Designing a minibinder against a kinesin light chain from Rotaria

An exposed phenylalanine stands out on this target. It lies on a helix whose nearby surface is otherwise mostly polar, with two lysines, a tyrosine and several serines and asparagines around it. A binder that settles here has to cover an aromatic ring and satisfy positive charge at the same time. The target is kinesin light chain from Rotaria, a helical protein of the family that helps kinesin motors connect to their cargo. Everything below, structures and outcomes alike, was computed by a structure prediction model; no assay has tested any of it.

Target sequence: MGDYSKALEFYEKSLKIKENALPSNHPSLANSYNNIGAVYNYMGDYSKALEFYEKSHKIYEKALPPNHPHLATSYNNIGQVYNNMGDYSKALEFYEKALSIWQKSLPPSHPHIQSVRNAIDNVRKKM

Starting binder sequence: SEEAAREVLRIFESFPGADELEGEGFPDEIIALMAAGELEEARRAIEERLRASADDPERRAFYERLLRFVERRMQ

Predicted structure:
């Protein structure tokens, strides 16, 4: 319990510093939103996790090329939250987006590709 | 102090592989610690990363720069 609260305190304090120093579409802000989203996901607050992951994803979409691996990581993270919520249709949608990008940018044997394929298979079994 | 935190942020932004610095939250952790004046804790966090970066000279140089900044403020 204390570990998650302390991590969130760190990320929120840093976010305030960054918001005052950086433009609103700066990728470093996306990093902070992603970190906050991850903490909420671990805590089981999936509504907040999605809110922050989507803020992060929006910045990355504007800042990065369309097949950049960080976009795939972002989609994969959102997929994991939907899987945790039991929304397997949306989990599958986002996992497949992540796989599509990683297949274009990574070797076929890359652990990310294997991991997201396993996640897709597991979600399909639950549907 | 907030000024010290802003300077750490500038140092992070000057590093050409900043988005690959990992352990999740490391830039945010140091920024927050510097803002709170927790200089000793910030120093320890940077030293841990420096020790873990033995095979990466560019990353080591970056962590050494951060460490020097923090140590100067501790004097």
């Amino acid at each position: 319990m204390g570990d998650y609260s302390k991590a969130l305190e760190f990320y929120e304090k840093s976010l305030k510093i960054k918001e005052n120093a950086l433009p609103s579409n700066h990728p470093s802000l996306a990093n902070s939103y992603n970190n906050i989203g991850a903490v909420y996901n671990y805590m089981g607050d999936y509504s907040k996790a999605l809110e922050f992951y989507e803020k992060s994803h929006k910045i990355y979409e504007k800042a990065l090329p369309p097949n950049h691996p960080h976009l795939a990581t972002s989609y994969n993270n959102i997929g994991q939250v939907y899987n945790n919520m039991g929304d397997y249709s949306k989990a599958l949608e986002f996992y497949e987006k992540a796989l599509s990008i990683w297949q274009k940018s990574l070797p076929p044997s890359h652990p990310h590709i294997q991991s997201v394929r396993n996640a897709i298979d597991n979600v399909r079994k639950k549907m | 102090s907030e000024e010290a935190a802003r300077e750490v942020l500038r140092i992070f932004e000057s590093f050409p592989g900043a988005d690959e610095l990992e352990g999740e939250g490391f830039p945010d952790e140091i920024i927050a610690l510097m803002a709170a004046g927790e200089l000793e804790e910030a120093r320890r966090a940077i030293e841990e990363r420096l020790r873990a970066s033995a095979d990466d000279p560019e990353r080591r140089a970056f962590y050494e720069r951060l460490l020097r900044f923090v140590e100067r403020r501790m004097q």

The phenylalanine is the target's Phe10. Near it are target residues Tyr11, Lys13, Ser14, Ile17 and Lys18, with Ser28, Asn31, Ser32 and Asn35 on a neighboring helix and Leu22 and His26 in a loop. The binder is a 75-residue minibinder that meets this surface mainly with its first two helices. In the starting model, binder residues Glu2 and Ala5 lay against target Ile17, Leu9 covered Lys18 and Leu22, and Glu13 hydrogen-bonded to His26. On the second helix, Glu29, Ala32 and Leu33 met Phe10, Ile31 sat over Ser14 and Ile17, and Asp28 faced Lys18.

The first candidate carried one mutation, Asp28→Glu, on the binder's second helix. Asp28 packed against target residues Tyr11, Ser14 and Ser32, hydrogen-bonded to Ser14, Ser32 and Asn35, and formed a salt bridge with Lys18. The candidate ranked lower than the starting design, which stayed the working design. The model gave no trustworthy placement for the variant, so its contacts can't be read. Glutamate keeps the negative charge but is longer, and that extra length may not suit a spot where aspartate made so many contacts at once.

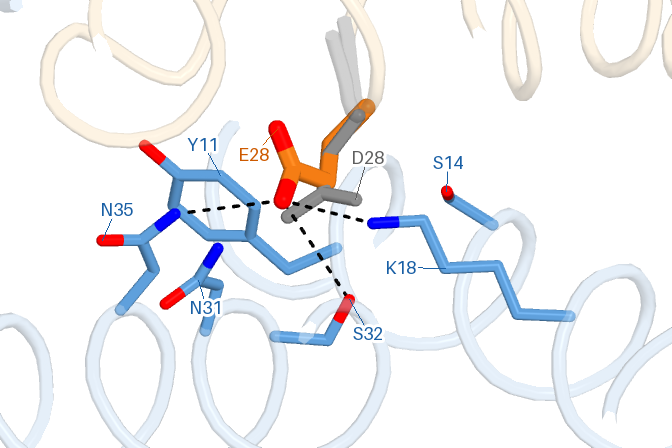
Binder mutation Asp28→Glu, with the old side chain in gray, the new one in orange, and target residues Tyr11, Ser14, Lys18, Asn31, Ser32 and Asn35 in blue. Dashes in these pictures mark polar contacts in a single prediction; the discussion ignores those that don't recur across predictions.

The next candidate paired Glu29→Gln with Ala36→Glu, both on helix 2. Glu29 rested on target Phe10, while Ala36 only grazed Lys13. Together the mutations were predicted to stabilize the complex, and both were carried forward. Gln29 stayed on Phe10. Glu36 packed against Lys13 and formed a salt bridge with it, although it also sat near the like charge of the target's Glu9. Elsewhere, binder Glu22 gained a salt bridge with Lys18 and a backbone hydrogen bond to Asn35. A new negative charge beside Lys13 is a likely contributor, but the pair was not separated.

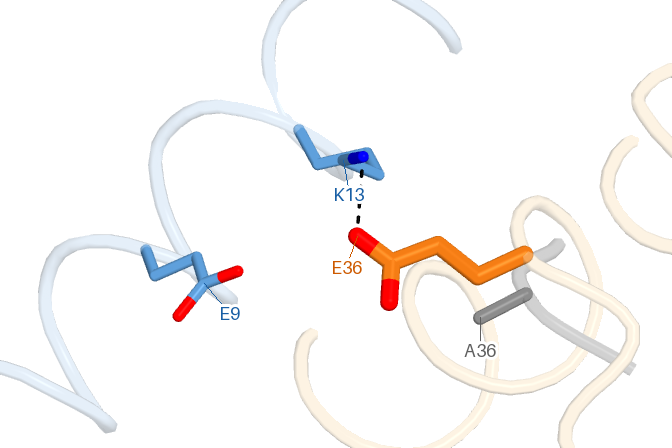
Binder mutation Ala36→Glu, shown with target residues Glu9 and Lys13.

Glu13→Leu and Glu36→Asp came next. Glu13, on helix 1, had hydrogen-bonded to the target's His26 in the starting model; Glu36 was the residue just introduced, bridging to Lys13 with Glu9 close by. This candidate came out ahead in the prediction, and it became the working design. Leu13 made only light contact with Leu22 and His26. Asp36 kept both its packing and its salt bridge with Lys13, and the close approach to Glu9 was gone. Leucine may simply be better company for the target's Leu22 than a charged side chain, though the two mutations arrived together.

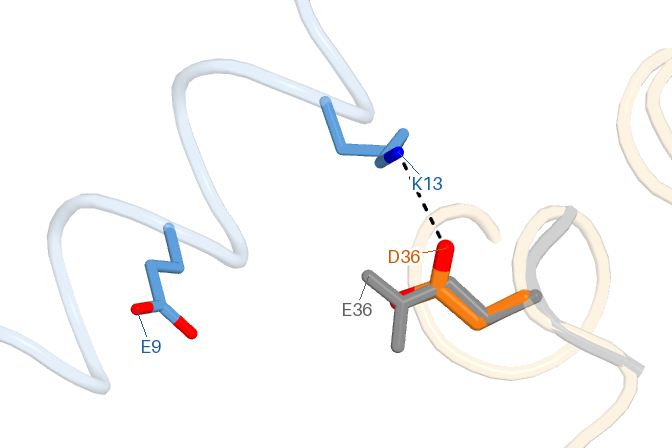
Binder mutation Glu36→Asp, shown with target residues Glu9 and Lys13.

Another pair on helix 2 followed: Ala32→Glu and Ala35→Leu. Ala32 packed on target residues Phe10 and Lys13, whereas Ala35 had no steady contact with the target. The candidate ranked far lower, and the working design was unchanged. The prediction could not place the complex reliably, which leaves no new contacts to interpret. A larger, charged side chain in place of the small alanine against Phe10 is a plausible problem, but the leucine at position 35 could share the blame.

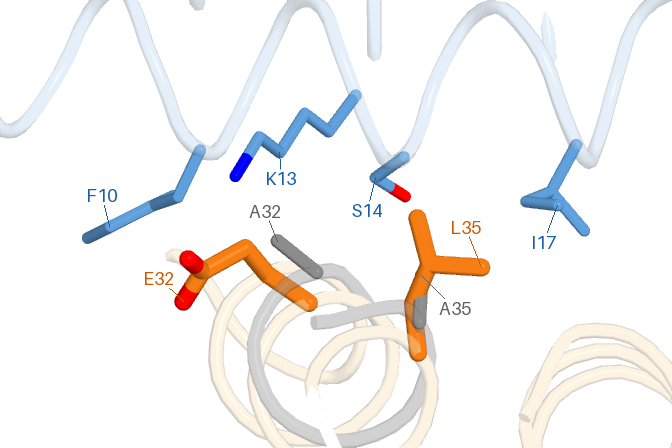
Binder mutations Ala32→Glu and Ala35→Leu, shown with target residues Phe10, Lys13, Ser14 and Ile17.

One candidate then combined Asp36→Pro with Ser53→Ala. Asp36 held its salt bridge to target Lys13; Ser53 sat in a loop with no steady target contact. The pair was predicted to destabilize the complex severely, so neither mutation was kept. Once again no dependable pose emerged. Proline carries no charge to offer Lys13 and tends to disrupt helices, so it is the likelier culprit, although serine 53 changed in the same step.

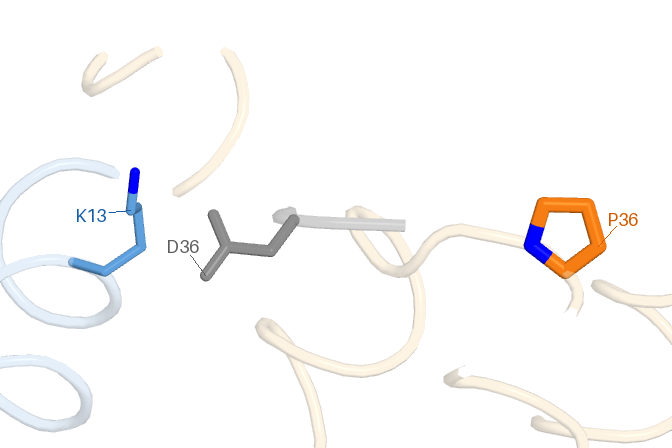
Binder mutation Asp36→Pro, with the variant laid onto the earlier design's pose and target residue Lys13 drawn.

Glu22→Asp and Asp36→Asn were tried together, both shifting acidic positions on helix 2. Glu22 had a salt bridge with target Lys18, a hydrogen bond to Ser28, packing on Asn31 and a backbone hydrogen bond to Asn35. Asp36 had its bridge to Lys13. The candidate ranked level with the working design, which stayed in place. Asp22 held no steady target contact, and Asn36 replaced the salt bridge with a hydrogen bond to Lys13. On paper that is a real loss of contacts, and the model offers no clear reason why it cost so little.

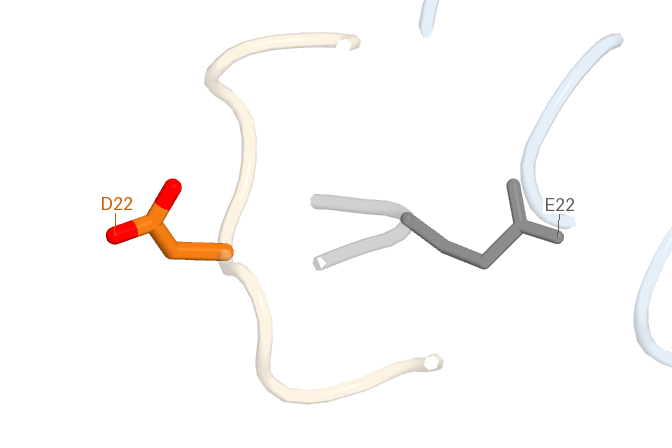
Binder mutation Glu22→Asp, with the old binder laid onto the new pose; no target residue is close enough to be drawn.

Attention moved to helix 1 with Glu2→Asp and Ala5→Leu. Both original residues packed on target Ile17. The result ranked far lower, and the working design stood. Asp2 lost its steady contact, while Leu5 still lay against Ile17; farther along, binder Asp28 lost its hydrogen bond to Asn35. Leucine is much larger than alanine, so crowding at position 5 may have disturbed the fit, but this pair alone can't settle which change did the harm.

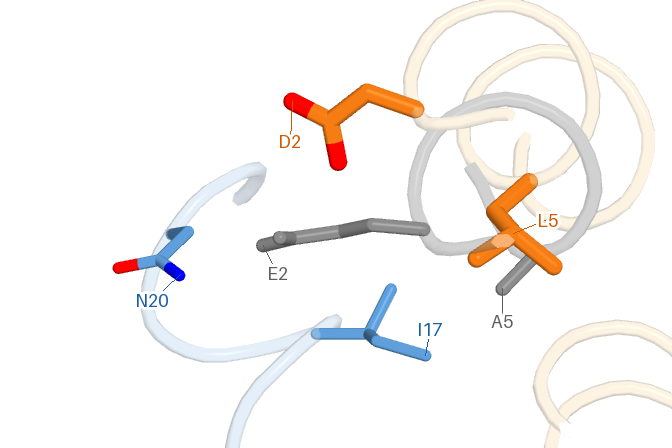
Binder mutations Glu2→Asp and Ala5→Leu, shown with target residues Ile17 and Asn20.

Glu22→Lys and Ala32→Trp formed the next candidate. Glu22 was the acidic residue reaching Lys18, Ser28, Asn31 and Asn35 on the target, and Ala32 was the small one against Phe10 and Lys13. This version came out far behind in the prediction, and nothing was carried forward. The model reached no reliable pose. A lysine facing the target's Lys18 would set like charges together, and tryptophan is far bulkier than alanine; either could account for the result.

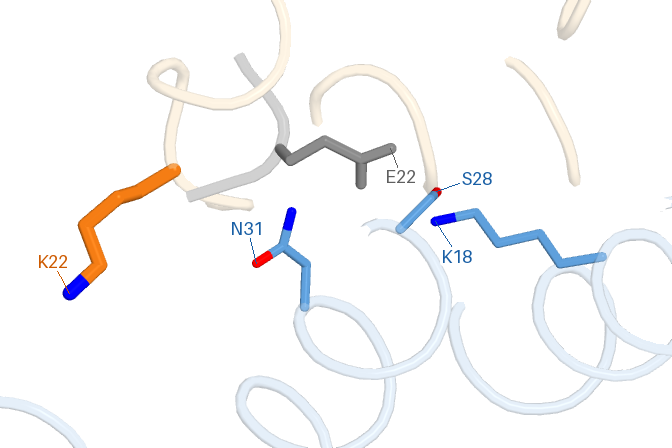
Binder mutation Glu22→Lys, with the variant laid onto the earlier design's pose and target residues Lys18, Ser28 and Asn31 drawn.

In the following candidate, Gln29→Ile and Ile31→Gln placed a greasy residue where a polar one had been, and the reverse. Gln29 packed on target Phe10; Ile31 packed on Ser14 and Ile17. The pair was predicted to destabilize the complex strongly, leaving the working design as it was. Ile29 still touched Phe10, but Gln31 exchanged its packing for a hydrogen bond to Ser14. Binder Asp19 gained contact with His70, while Glu2 lost Ile17 and Glu22 lost its hydrogen bonds to Ser28 and Asn35. The polar glutamine was probably a poor partner for Ile17, though the mutation at 29 can't be cleared.

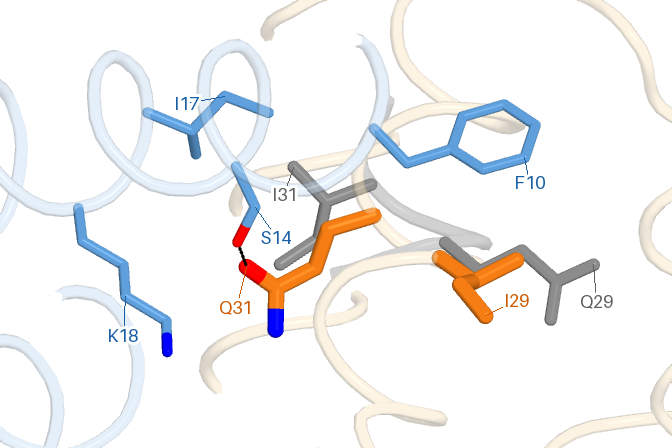
Binder mutations Gln29→Ile and Ile31→Gln, shown with target residues Phe10, Ser14, Ile17 and Lys18.

Glu2→Gln and Glu41→Thr were tested next. Glu2 lay on the target's Ile17, and Glu41, on helix 3, only skimmed Phe10. The prediction barely moved, and the working design was retained. Gln2 made slighter contact with Ile17, and Thr41 had no steady contact at all. Beside a hydrophobic isoleucine, the charge on Glu2 was probably contributing little.

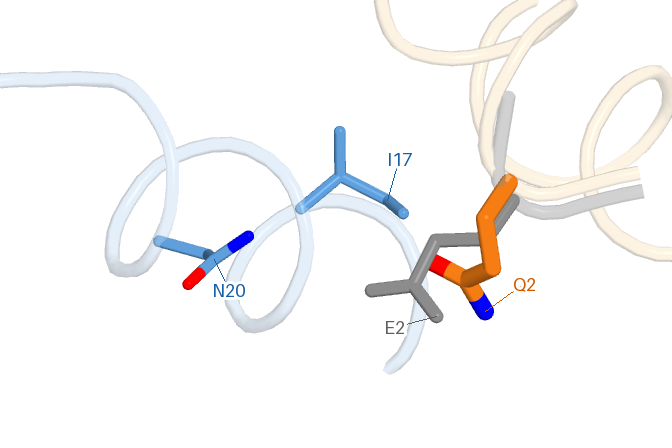
Binder mutation Glu2→Gln, shown with target residues Ile17 and Asn20.

Asp36→Glu was then tried alone, exchanging one acid for another opposite target Lys13, where Asp36 had both packing and a salt bridge. The candidate ranked about even with the working design, which was kept. Glu36 made the same two kinds of contact, so a negative charge of either length seems to serve here. It also suggests that, when Glu13→Leu and Glu36→Asp came in together, the leucine accounted for more of the predicted gain.

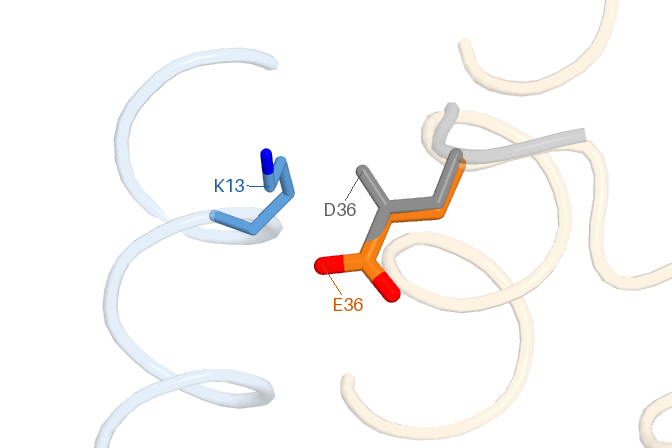
Binder mutation Asp36→Glu, shown with target residue Lys13.

The next candidate joined Asp19→Asn, in a loop, with Gly23→Asp, on helix 2. Both original residues sat at the margin: Asp19 brushed target Asn31, and Gly23 brushed Asn35. The two versions were practically tied, and the working design did not change. Asn19 still only brushed Asn31, while Asp23 came near Asn35 and His70 without settling on either. With no firm contact won or lost, a flat result is unsurprising.

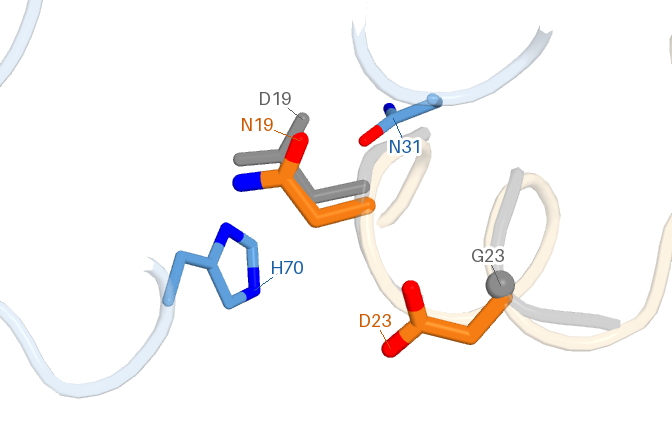
Binder mutations Asp19→Asn and Gly23→Asp, shown with target residues Asn31 and His70.

Leu9→Ala and Asp28→Thr followed. Leu9 covered target residues Lys18 and Leu22, and Asp28 still supplied a salt bridge to Lys18, packing on Tyr11 and Ser14, and hydrogen bonds to Ser14, Ser32 and Asn35. The candidate fell far below the working design in the ranking and was dropped. Its pose was too uncertain to read. Threonine has no charge to pair with Lys18, and alanine covers less surface than leucine, so both losses may have counted.

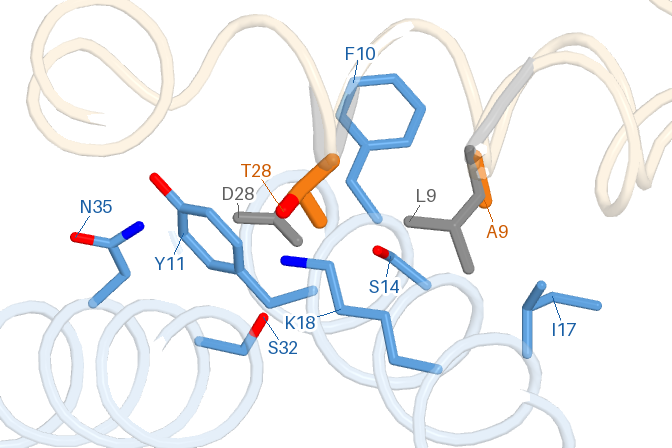
Binder mutations Leu9→Ala and Asp28→Thr, with the variant laid onto the earlier design's pose and target residues Phe10, Tyr11, Ser14, Ile17, Lys18, Ser32 and Asn35 drawn.

Position 28 changed again in a candidate with Asp28→Tyr and Ala32→Gly. The aspartate's contacts were those just described, and Ala32 packed on target Phe10 and Lys13. This one, too, was predicted to destabilize the complex by a wide margin, so the working design held. Tyr28 packed broadly, on Phe10, Tyr11, Ser14, Ser32 and Asn35, and hydrogen-bonded to Asn35, while Gly32 hardly met Phe10 or Lys13. Nearby, Arg6 gained packing on Ala21, and Glu22 gained a hydrogen bond to Asn31 but lost those to Ser28 and Asn35. More packing did not make up for the rest; the missing negative charge opposite Lys18 is a likely reason.

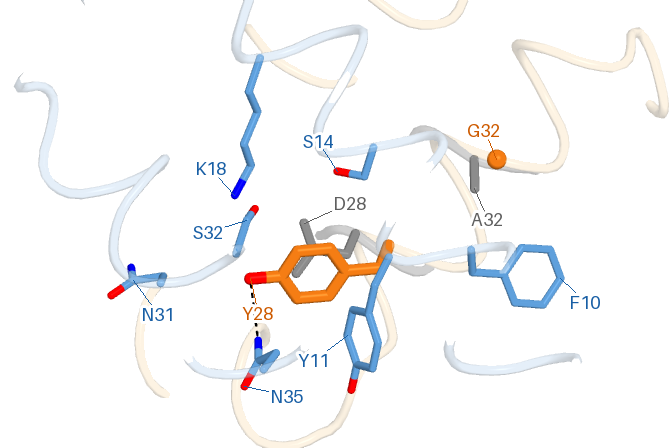
Binder mutations Asp28→Tyr and Ala32→Gly, shown with target residues Phe10, Tyr11, Ser14, Lys18, Asn31, Ser32 and Asn35.

Ala5→His came as a single mutation, at the helix 1 position that packed on target Ile17. It ranked far lower, and the alanine stayed. His5 still lay against Ile17, but binder Glu2 lost its own contact there. Because nothing else was mutated, the predicted penalty belongs to this position, and the likeliest reason is that a larger side chain doesn't fit well.

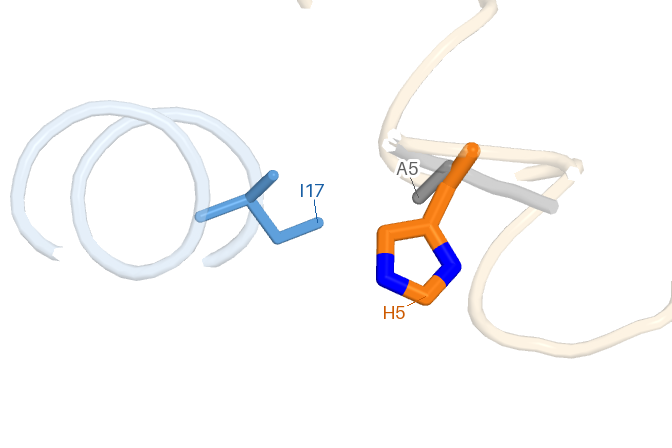
Binder mutation Ala5→His, shown with target residue Ile17.

Two helix 2 residues were then enlarged, through Leu33→Phe and Ala35→Met. Leu33 packed on the target's Phe10, and Ala35 had no steady contact. The candidate came out behind in the prediction, clearly though not drastically, and the working design remained. Phe33 kept its place on Phe10, and Met35 newly packed on Ile17, yet binder Asp28 lost its hydrogen bond to Ser32. The added bulk may have shifted the helix slightly at Asp28's expense, with either mutation responsible.

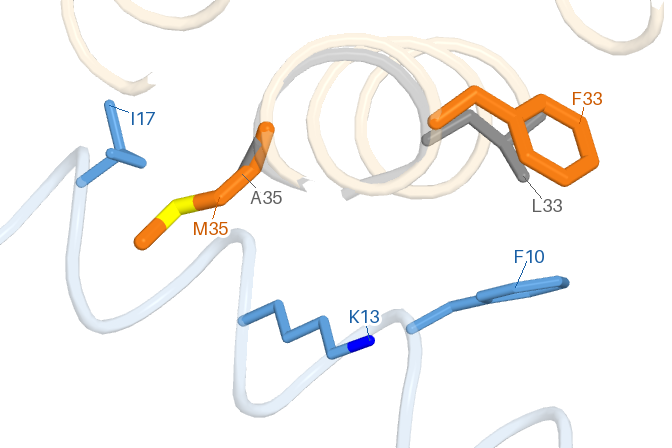
Binder mutations Leu33→Phe and Ala35→Met, shown with target residues Phe10, Lys13 and Ile17.

Glu2→Leu and Gly23→Leu brought two leucines to the edges of the interface. Glu2 packed on target Ile17, and Gly23 merely skirted Asn35. The candidate ranked higher, and both mutations joined the working design. Leu2 packed on Ile17, and Leu23 packed on His70, where binder Asp19 also made contact; Ala5 lost its steady contact with Ile17. Leucine suits a hydrophobic neighbor such as Ile17 better than glutamate does, but the share owed to each mutation is unknown.

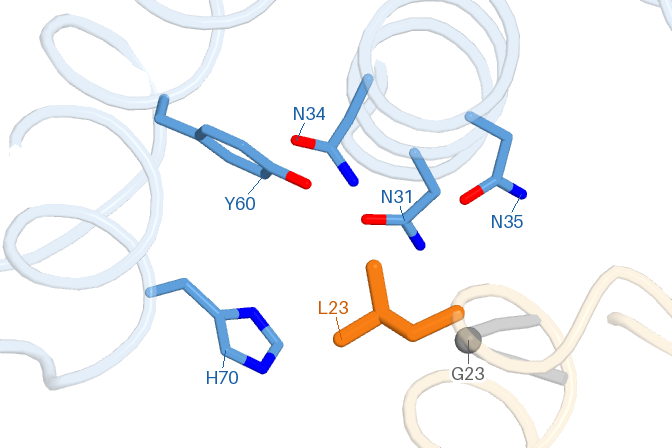
Binder mutation Gly23→Leu, shown with target residues Asn31, Asn34, Asn35, Tyr60 and His70.

Pro27→Ala was a single mutation on helix 2, at a residue with no steady target contact. It was predicted to stabilize the complex further and was carried forward. Ala27 didn't touch the target either, but its surroundings changed: Leu13 now packed on Leu22, Leu21 packed on Asn31, and Asp19 exchanged its packing on His70 for a backbone hydrogen bond to it, while Asp28 lost its hydrogen bond to Asn35. Alanine favors helices more than proline does, so the benefit may have come through the binder's own shape.

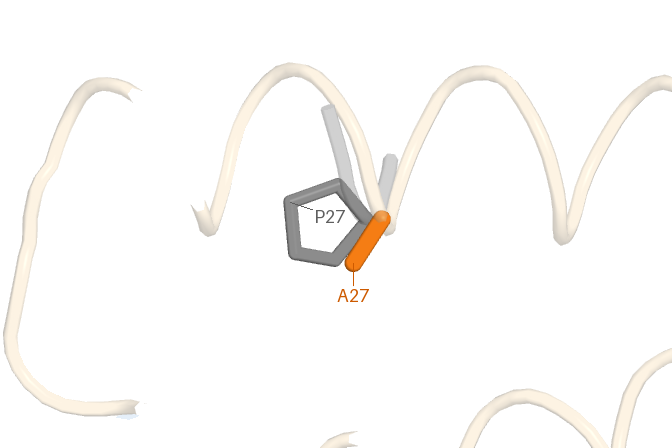
Binder mutation Pro27→Ala; no target residue is close enough to be drawn.

That last candidate was the best of all, ranking far above the starting design with a confidently predicted interface. It differs from the start by Glu2→Leu, Glu13→Leu, Gly23→Leu, Pro27→Ala, Glu29→Gln and Ala36→Asp.

Final binder sequence: SLEAAREVLRIFLSFPGADELELEGFADQIIALMADGELEEARRAIEERLRASADDPERRAFYERLLRFVERRMQ

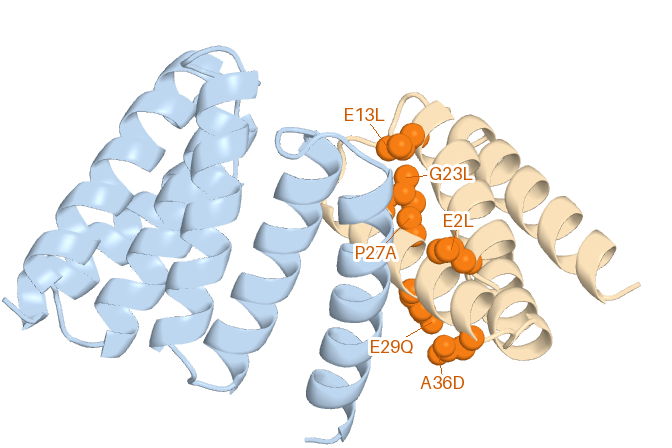
The whole final complex, with the target in pale blue, the binder in pale orange, and the side chains that differ from the start shown as orange spheres.

What does this target want from a binder? The predictions favor an acidic residue opposite each exposed lysine. Asp28 is the clearest case: it faces Lys18 and hydrogen-bonds to Ser14 and Ser32, and glutamate alone ranked lower there, while threonine and tyrosine appeared only in pairs that ranked far lower. Glu24 also bridges to Lys18 in the final model. Position 36 is more forgiving, since aspartate and glutamate performed alike opposite Lys13, and asparagine cost nothing visible in its pair. Proline there is best avoided, with the caution that it was tested alongside another change.

Around Phe10 and Ile17, the predictions favor hydrophobic side chains of the right size. Ile31 and Leu33 fill this role, and their replacements fared worse, though always in company. Position 5 should stay small: histidine alone was heavily penalized, and leucine fared as badly in a pair. Ala32 probably should too, since glutamate, tryptophan and glycine all appeared in failing pairs. At the rim, leucines at 2 and 13, near Ile17 and Leu22, came in with predicted gains, and Leu9 is worth keeping over Lys18 and Leu22. Finally, residues that never touch the target still deserve attention, as Pro27→Ala showed on its own. Extra contact is no guarantee of a better prediction; here, matched charge and a close fit counted for more.